# Designing a minibinder against an ArsR family regulator

Our target is an ArsR family transcriptional regulator from Nocardioidaceae.

Target sequence: MLLPILRSQLQGEVLALTYLNPDAEYSITELAKLIGASVKSTHHEVSRLVDGGLLLDRRLGTSRMVKAAPDTVLARPLTDLLAVTYGPLPVLTRALATVPGIDLAFIYGSWAARYHGEAGPVPADVDVLVVGTPDRDDLDDQAHEAERILRREVNIRRVRPQAWYESDDPFLSTVRTRPMVPLAIKADGSDQS

Starting minibinder: SIFDEFKKRVDKLIKRFEELYKEYKRRKKNGDKDKKKRIAILIEILDAALEYLRMLREFLKNQ

This is the structural model for those sequences.
Amino acid sequence: MLLPILRSQLQGEVLALTYLNPDAEYSITELAKLIGASVKSTHHEVSRLVDGGLLLDRRLGTSRMVKAAPDTVLARPLTDLLAVTYGPLPVLTRALATVPGIDLAFIYGSWAARYHGEAGPVPADVDVLVVGTPDRDDLDDQAHEAERILRREVNIRRVRPQAWYESDDPFLSTVRTRPMVPLAIKADGSDQS
Amino acid sequence: SIFDEFKKRVDKLIKRFEELYKEYKRRKKNGDKDKKKRIAILIEILDAALEYLRMLREFLKNQ
Repeated sequence: MLLPILRSQLQGEVLALTYLNPDAEYSITELAKLIGASVKSTHHEVSRLVDGGLLLDRRLGTSRMVKAAPDTVLARPLTDLLAVTYGPLPVLTRALATVPGIDLAFIYGSWAARYHGEAGPVPADVDVLVVGTPDRDDLDDQAHEAERILRREVNIRRVRPQAWYESDDPFLSTVRTRPMVPLAIKADGSDQS
Repeated sequence: SIFDEFKKRVDKLIKRFEELYKEYKRRKKNGDKDKKKRIAILIEILDAALEYLRMLREFLKNQ
């Protein structure tokens, strides 16, 4: 078993949903559903984080609504940590791992550029290139699930291996010459050593 | 490699979290008793974050 990110896997996932979407508010039930955890355990973790000053809460009708605390000194470093561990990279890696036929995949475009330190506006979407022969409906299902978690549009473009490795296509040439972030998807027929 | 830039980000985060950890440990010794529980929770989170970041750095060395 891998070490949990932060104090526990649940704590890491609550913080990722809130700090990577700092303007969003969530009910306890909504957080629990998004994480796949019980309402009771989610409530306990949220209460601990509120006590720690990392979440703000307020009442909206009968619901307890929570969001990231914007003014804590930990907000920026915690956001940076969560971005490299719970951002599009791990979310898309998990999502695409369930899809057969992928040889390789990576994030490109503005999100990949920001990941590598290029300045610019916060990306409105996440662009993914998938090389292989996966089913389009499977890719669409995973894009929708990733959009729900990331709260950003996810655009997955499928490209045949021949086009990726052997084509002079201007779009693919541009992708190759710009920042990319690989997704750790095992290709069929990987080397044994 | 493409992971070299990611390694640099992880290294910078480790340094920043180490500085925060030291600061909150100092505050625990000298801190307001009204914030003792809050400081304890934050130290726990900082310690766990450092443990995870150091593990991630080791993972990235093997890529």

Every structure and binding outcome here is computed rather than measured.

## Around target Asp51 and Leu74

We begin with Y24F/I41L. Binder Tyr24 rests on target Val73 and Leu74, and binder Ile41 on target Arg48, Asp51 and Gly52. With these substitutions, the binder is predicted to bind far less avidly. Phe24 keeps its partners, but Leu41 shifts to target Arg48 and Leu49, while binder Lys37 and Arg38 lose their salt bridge and hydrogen bond to target Asp51. That points toward position 41. The starting design remains our template, meaning the best design so far.

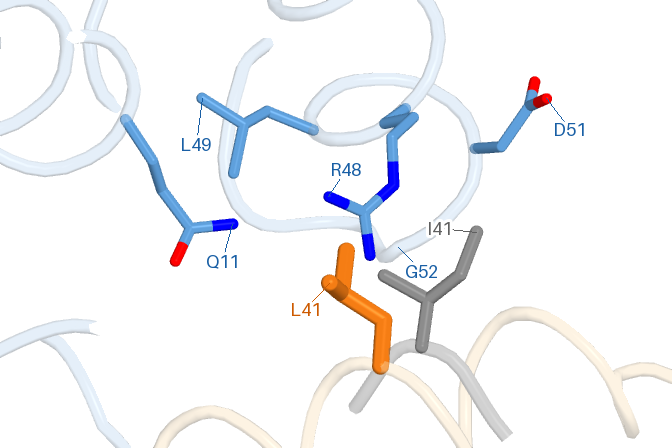
I41L beside target Arg48, Leu49, Asp51 and Gly52, with the old side chain gray, the new one orange and target residues blue. Only one of the repeated predictions is pictured each time, with dashes for its possible hydrogen bonds; the text counts only contacts that most of the models share.

Next comes F3Y/L20H/Y24F. Binder Phe3 has no regular partner, Leu20 touches target Leu74 and Pro77, and Tyr24 sits as before. With the template as the baseline, this mutant lowers predicted affinity. Tyr3 reaches target Pro182, but His20 lets go of Pro77. A polar ring may suit that nonpolar patch less well than leucine does.

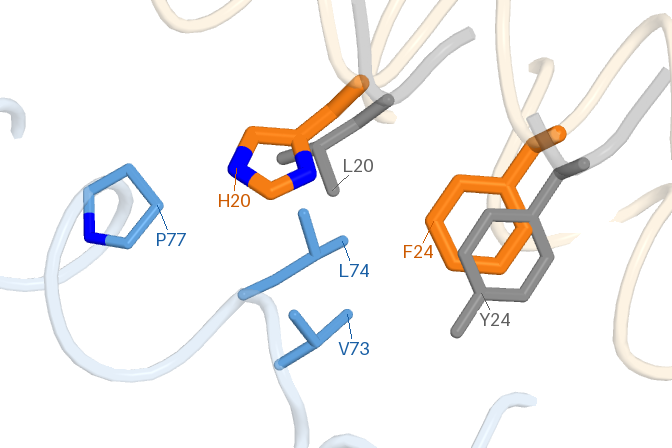
L20H and Y24F beside target Val73, Leu74 and Pro77.

## Target Leu81 and the surfaces on either side

In A49M/L56V, we replace binder Ala49, which grazes target Leu6 and Leu81, and binder Leu56, which makes no lasting contact. When introduced into this binder, the pair severely impairs predicted binding. The mutant cannot be placed reliably, so we have no contacts to explain why. Crowding by the longer methionine is one possibility.

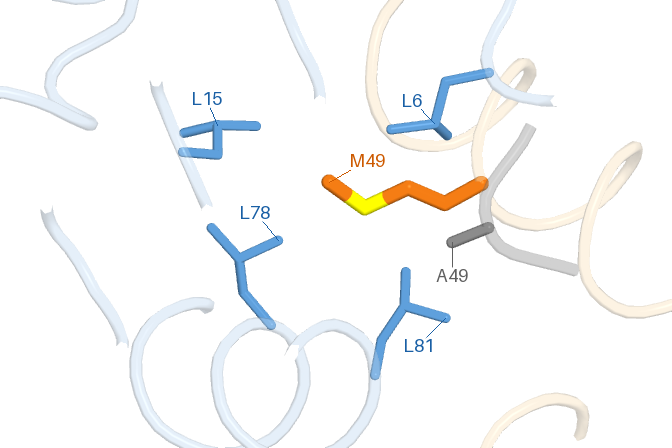
A49M among target Leu6, Leu15, Leu78 and Leu81.

Now take L13W/L56K. Binder Leu13 lies against target Asp80, while Leu56 is unengaged. The computed verdict is an impaired binder. Trp13 spreads onto target Leu81 and Val84, but binder Arg9, Leu20 and Tyr24 all lose some packing, and Lys56 finds no partner. The bulky indole may gain its local contacts by nudging the first helix out of place.

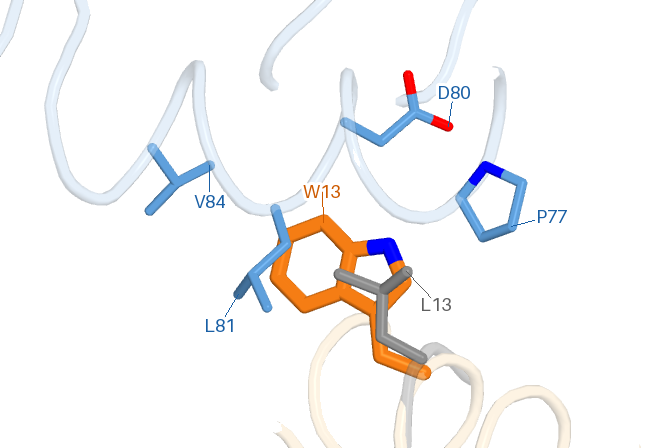
L13W beside target Asp80, Leu81 and Val84.

Our next mutant is R9Q/I41W/A48M. Binder Arg9 leans on target Tyr115 and hydrogen bonds to its backbone, Ile41 covers the patch around target Gly52, and Ala48 meets target Leu6. The prediction is that this mutant may well bind far less avidly. No dependable bound arrangement emerges. Tryptophan and methionine could be too large here, but we cannot separate that from the loss of arginine.

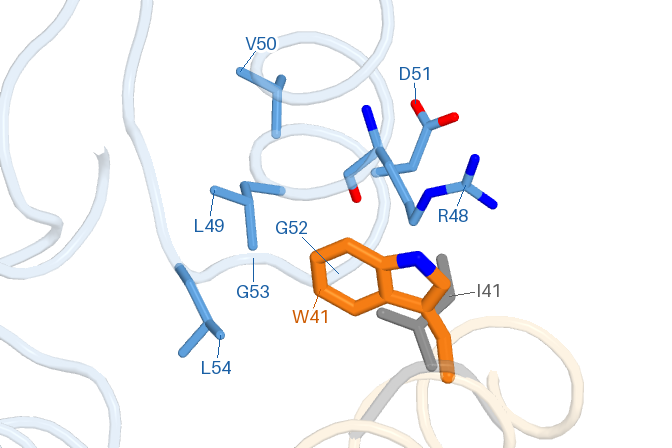
I41W, laid onto the template's pose, near target Arg48, Asp51 and Gly52.

What about I41V/L53M? Binder Ile41 touches target Arg48, Asp51 and Gly52, and binder Leu53 touches target Leu81. Against the template, predicted affinity falls steeply. Met53 still meets Leu81, but Val41 keeps only Gly52, and binder Arg9 and Arg38 lose their hydrogen bonds to the target backbone. Valine is just one carbon smaller, so isoleucine's exact reach may help seat the binder.

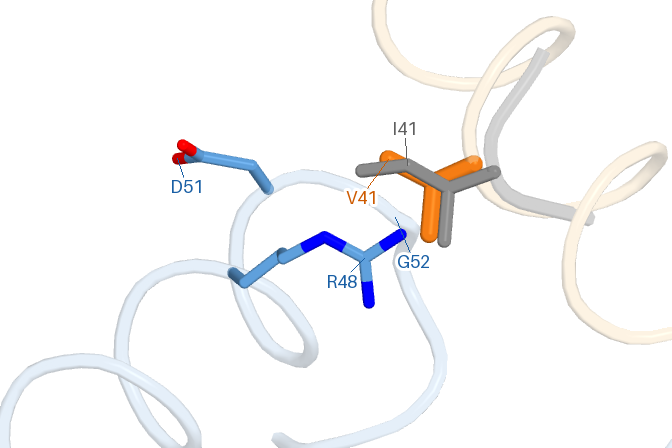
I41V beside target Arg48, Asp51 and Gly52.

F17I/A49M/Y52H surrounds target Leu81. Binder Phe17 contacts it along with target Pro77, Ala49 brushes it, and Tyr52 contacts it along with target Ile5 and Thr85. Together, the substitutions greatly impair modelled binding. Met49 reaches target Pro77, Leu78 and Leu81, and His52 hydrogen bonds to target Thr85. However, Ile17 loses Leu81, and binder Leu20 and Tyr24 lose packing. The new contacts apparently cannot make up for a disturbed fit.

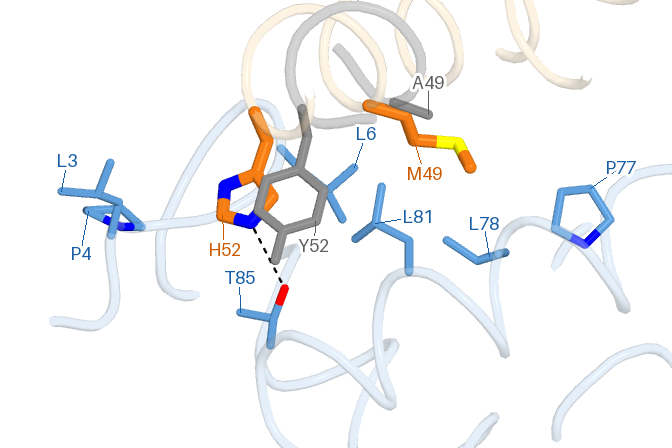
Y52H and A49M near target Leu3, Leu78, Leu81 and Thr85.

## Target Arg7, Asp51 and Asp80

We turn to A48F/L56Q. Binder Ala48 sits against target Leu6, and Leu56 has no consistent partner. Our predicted verdict is a weaker binder. Phe48 touches target Leu6 and Arg7, and Gln56 stays unengaged. Meanwhile binder Ile45 loses target Gln11, and binder Met55 loses target Leu3. Losses on both sides of the ring suggest that it props the second helix away.

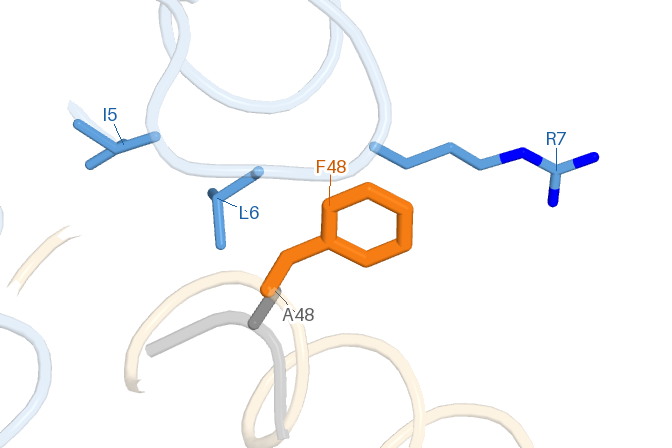
A48F beside target Ile5, Leu6 and Arg7.

Consider K37E/R38A/Y52M. Binder Lys37 forms a salt bridge with target Asp51, Arg38 hydrogen bonds to that residue's backbone, and Tyr52 meets target Ile5, Leu81 and Thr85. With this set, the binder is expected to bind far less avidly. Its placement is too uncertain to read contacts from. Putting a carboxylate near Asp51 while removing a hydrogen bond donor is a plausible cause.

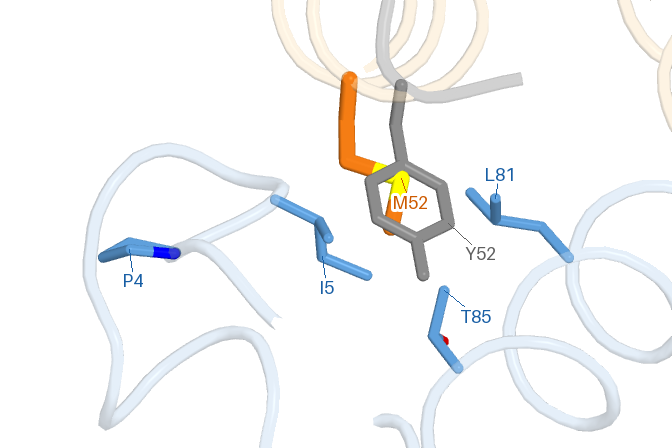
Y52M near target Pro4, Ile5, Leu81 and Thr85.

In F6L/R16T/E44K, binder Phe6 starts on target Val84, Arg16 touches target Pro77 and pairs with Asp80, and binder Glu44 pairs with target Arg7. Relative to the template, the mutant lowers computed affinity. Leu6 keeps Val84 and Thr16 keeps Pro77, but both salt bridges disappear. Binder Asp47 picks up Arg7, which is perhaps too little compensation with a positive Lys44 nearby.

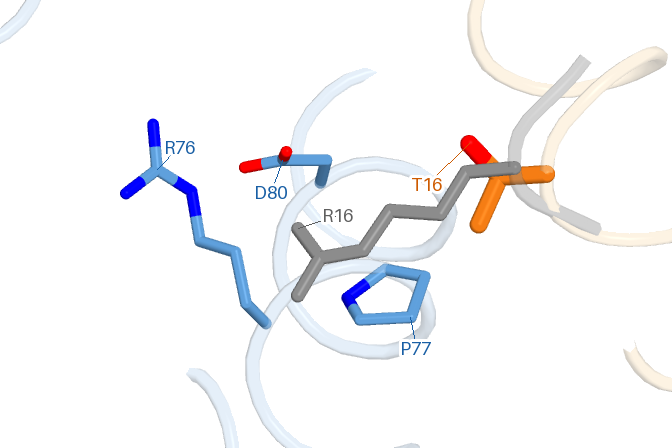
R16T beside target Arg76, Pro77 and Asp80.

## From target Tyr115 to the N-terminal loop

Still on the starting design, we try F6L/R9L/Y24F. These binder positions touch target Val84, Tyr115 and the Val73–Leu74 patch, respectively. When introduced together, the substitutions improve predicted binding, and this becomes the template. Binder Leu6 now meets target Leu89, Leu9 only skims target Val84 and Tyr115, and Phe24 keeps its partners. A more hydrophobic face may help, but the contacts do not clearly explain the gain, and F6L and Y24F have each appeared in mutants that fare worse.

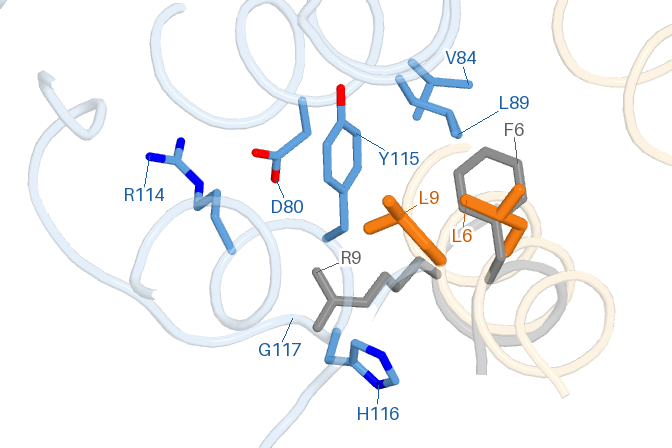
R9L and F6L near target Val84, Leu89 and Tyr115.

To that template we add E44K/Y52L/L53E. Binder Glu44 now forms salt bridges with target Arg7 and Arg48, while Tyr52 and Leu53 both lean on target Leu81. The modelled verdict is a badly impaired binder, with no trustworthy placement. Charge is a likely culprit, since lysine would face arginines and glutamate would face a hydrophobic leucine.

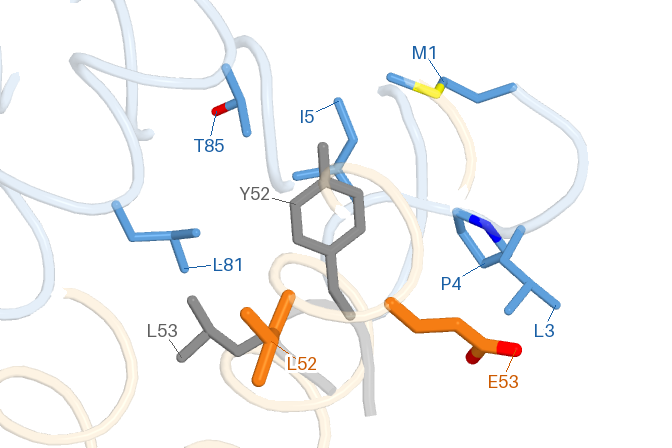
Y52L and L53E, overlaid on the template's pose, near target Ile5, Leu81 and Thr85.

Next is E5H/F17I/I41Y. Binder Glu5 grazes target His116, Phe17 spans target Pro77 and Leu81, and Ile41 lies over target Arg48, Asp51 and Gly52. With these changes, the binder is predicted to bind much less avidly. His5 settles against His116, and Tyr41 hydrogen bonds to target Gln11 while trading Asp51 for Leu49. Ile17 again loses Leu81. The original shapes at 17 and 41 probably matter more than an added hydrogen bond.

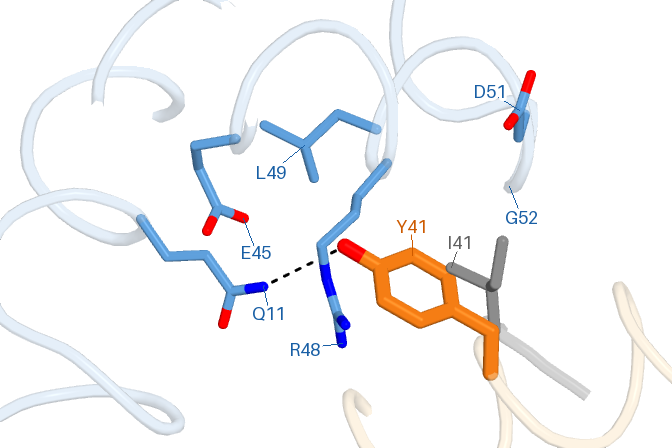
I41Y among target Gln11, Arg48, Leu49 and Gly52.

Now we try E44D/Y52L. Binder Glu44 pairs with target Arg7 and Arg48, and Tyr52 rests on target Ile5, Leu81 and Thr85. With the template as the baseline, the pair raises predicted affinity, and we carry both forward. Asp44 keeps the salt bridges and adds packing and a backbone hydrogen bond with Arg7, which binder Asp47 and Ala48 also engage. Leu52 makes only glancing contacts. Shorter side chains may let the target's N-terminal loop come closer, though neither substitution is tested alone.

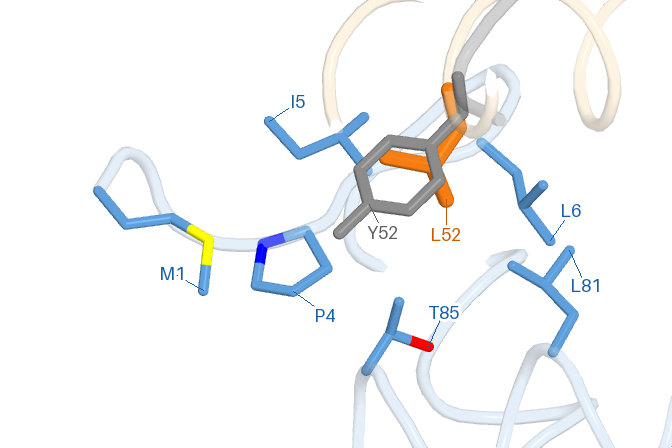
Y52L near target Pro4, Ile5, Leu6, Leu81 and Thr85.

## Around target Asp80 and His116

In L13I/R16E, binder Leu13 starts against target Asp80 and Leu81, and Arg16 against target Pro77. Introducing the pair impairs computed binding. Ile13 keeps the same partners. Glu16 gains a salt bridge with target Arg76 but also sits near the negative Asp80, and binder Leu9 and Phe24 lose some packing. Repulsion may outweigh the new pairing.

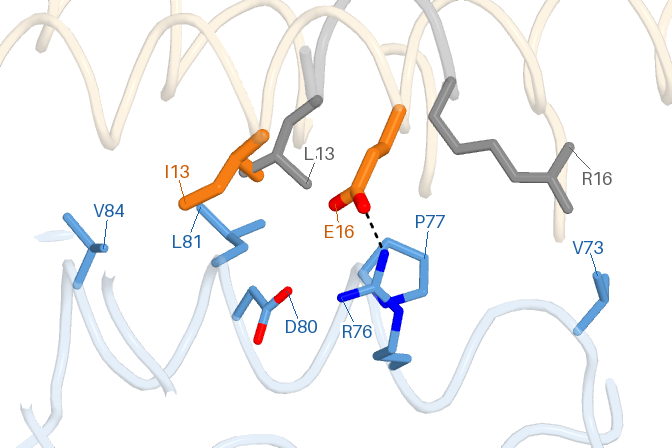
L13I and R16E beside target Arg76, Pro77, Asp80 and Leu81.

Take L9F/D44S/L56V. In this template, binder Leu9 touches target Val84, Asp44 holds target Arg7 and Arg48, and Leu56 brushes target Thr85. The prediction is that this mutant binds more avidly, so it becomes the template. Phe9 spans target Asp80, Val84, Tyr115 and Gly117. Val56 meets target Pro4, and binder Leu52 settles onto target Ile5 and Leu6. Ser44 hydrogen bonds to Arg48, giving up the salt bridges. Broader packing plausibly pays for that loss, although the credit belongs to the set.

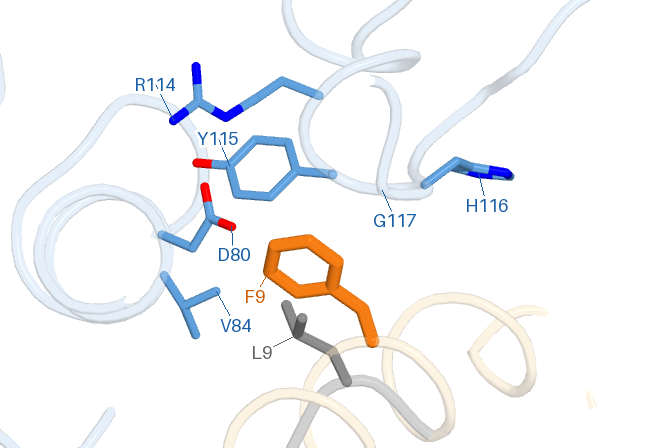
L9F among target Asp80, Val84, Tyr115 and Gly117.

We move to E5G/K12R/F59W. Binder Glu5 touches target His116, Lys12 has no stable partner, and Phe59 lies on target Met1 and Leu3. The mutant keeps predicted affinity near baseline, and the template stays. Gly5 largely releases His116, while Arg12 hydrogen bonds to its backbone. Trp59 keeps Met1 and exchanges Leu3 for target Ala184. These gains and losses may simply cancel.

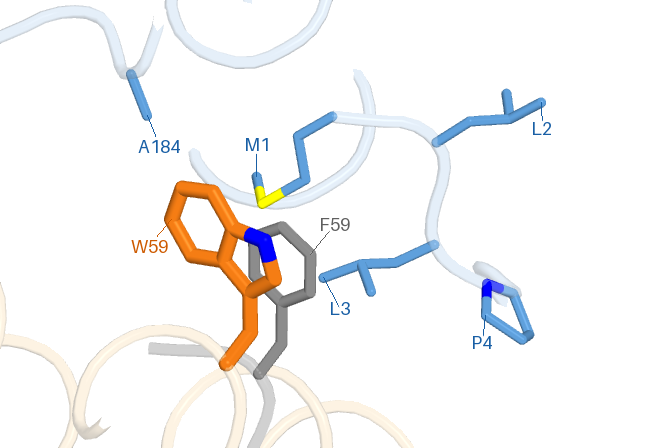
F59W near target Met1, Leu3 and Ala184.

In K12R/L13I/A49M, binder Lys12 is again unengaged, Leu13 contacts target Pro77 and Asp80, and Ala49 skims target Leu6 and Leu81. When introduced into the template, the set impairs predicted binding. Arg12 bonds to the backbone of target His116, Ile13 trades Pro77 for Leu81, and Met49 reaches target Leu78 and Leu81. Binder Phe59 loses target Leu3. The contacts leave the drop largely unexplained, but methionine may once more be crowding the fit.

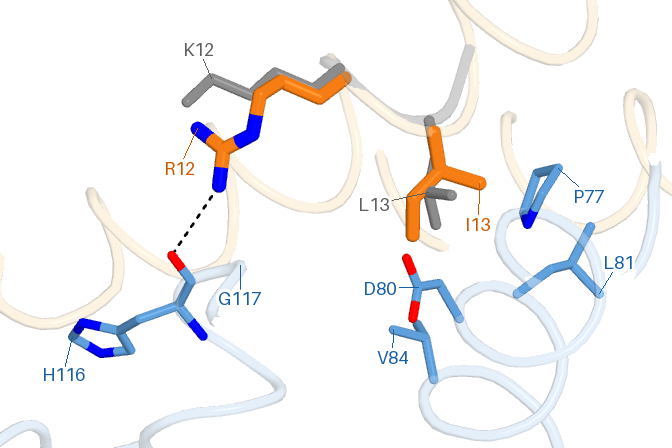
L13I and K12R near target Pro77, Asp80, Leu81 and His116.

## The whole interface

Our best design combines F6L/R9L/Y24F, then E44D/Y52L, then L9F/D44S/L56V. The net change is F6L/R9F/Y24F/E44S/Y52L/L56V, and it is predicted to bind far better than the start, with a confidently modelled interface.

Final sequence: SIFDELKKFVDKLIKRFEELYKEFKRRKKNGDKDKKKRIAILISILDAALELLRMVREFLKNQ

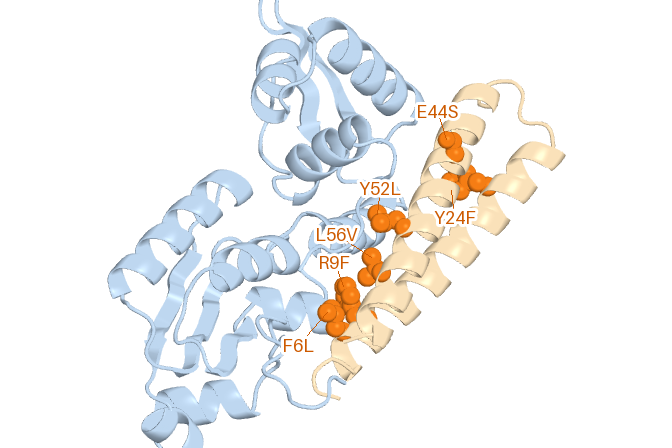
The final complex, with the target pale blue, the binder pale orange and side chains that differ from the start as orange spheres.

So what does this target want? The predictions favor a broad, closely fitted hydrophobic face. On the binder's first helix, that means an aromatic Phe9 between target Val84 and Tyr115, and Leu6 on target Leu89. Binder Leu13, Phe17, Leu20 and Phe24 cover the target stretch from Val73 to Leu81, joined by binder Leu46 and Leu53 from the second helix. Nonpolar binder Leu52, Met55, Val56 and Phe59 receive the target's N-terminal loop.

Near target Asp51, the predictions favor keeping binder Lys37, Arg38 and Ile41. Every mutant that replaces this isoleucine, whether with leucine, valine, tyrosine or tryptophan, fares far worse. At binder position 44, facing target Arg7 and Arg48, they favor a short acidic or polar side chain.

They disfavor binders with lysine at 44, glutamate at 16, 37 or 53, isoleucine at 17, tryptophan at 13, or large replacements for Ala48 and Ala49. Because the substitutions always come in groups, each preference is an inference. Across these predictions, a new local contact is often not enough when the fit elsewhere is disturbed.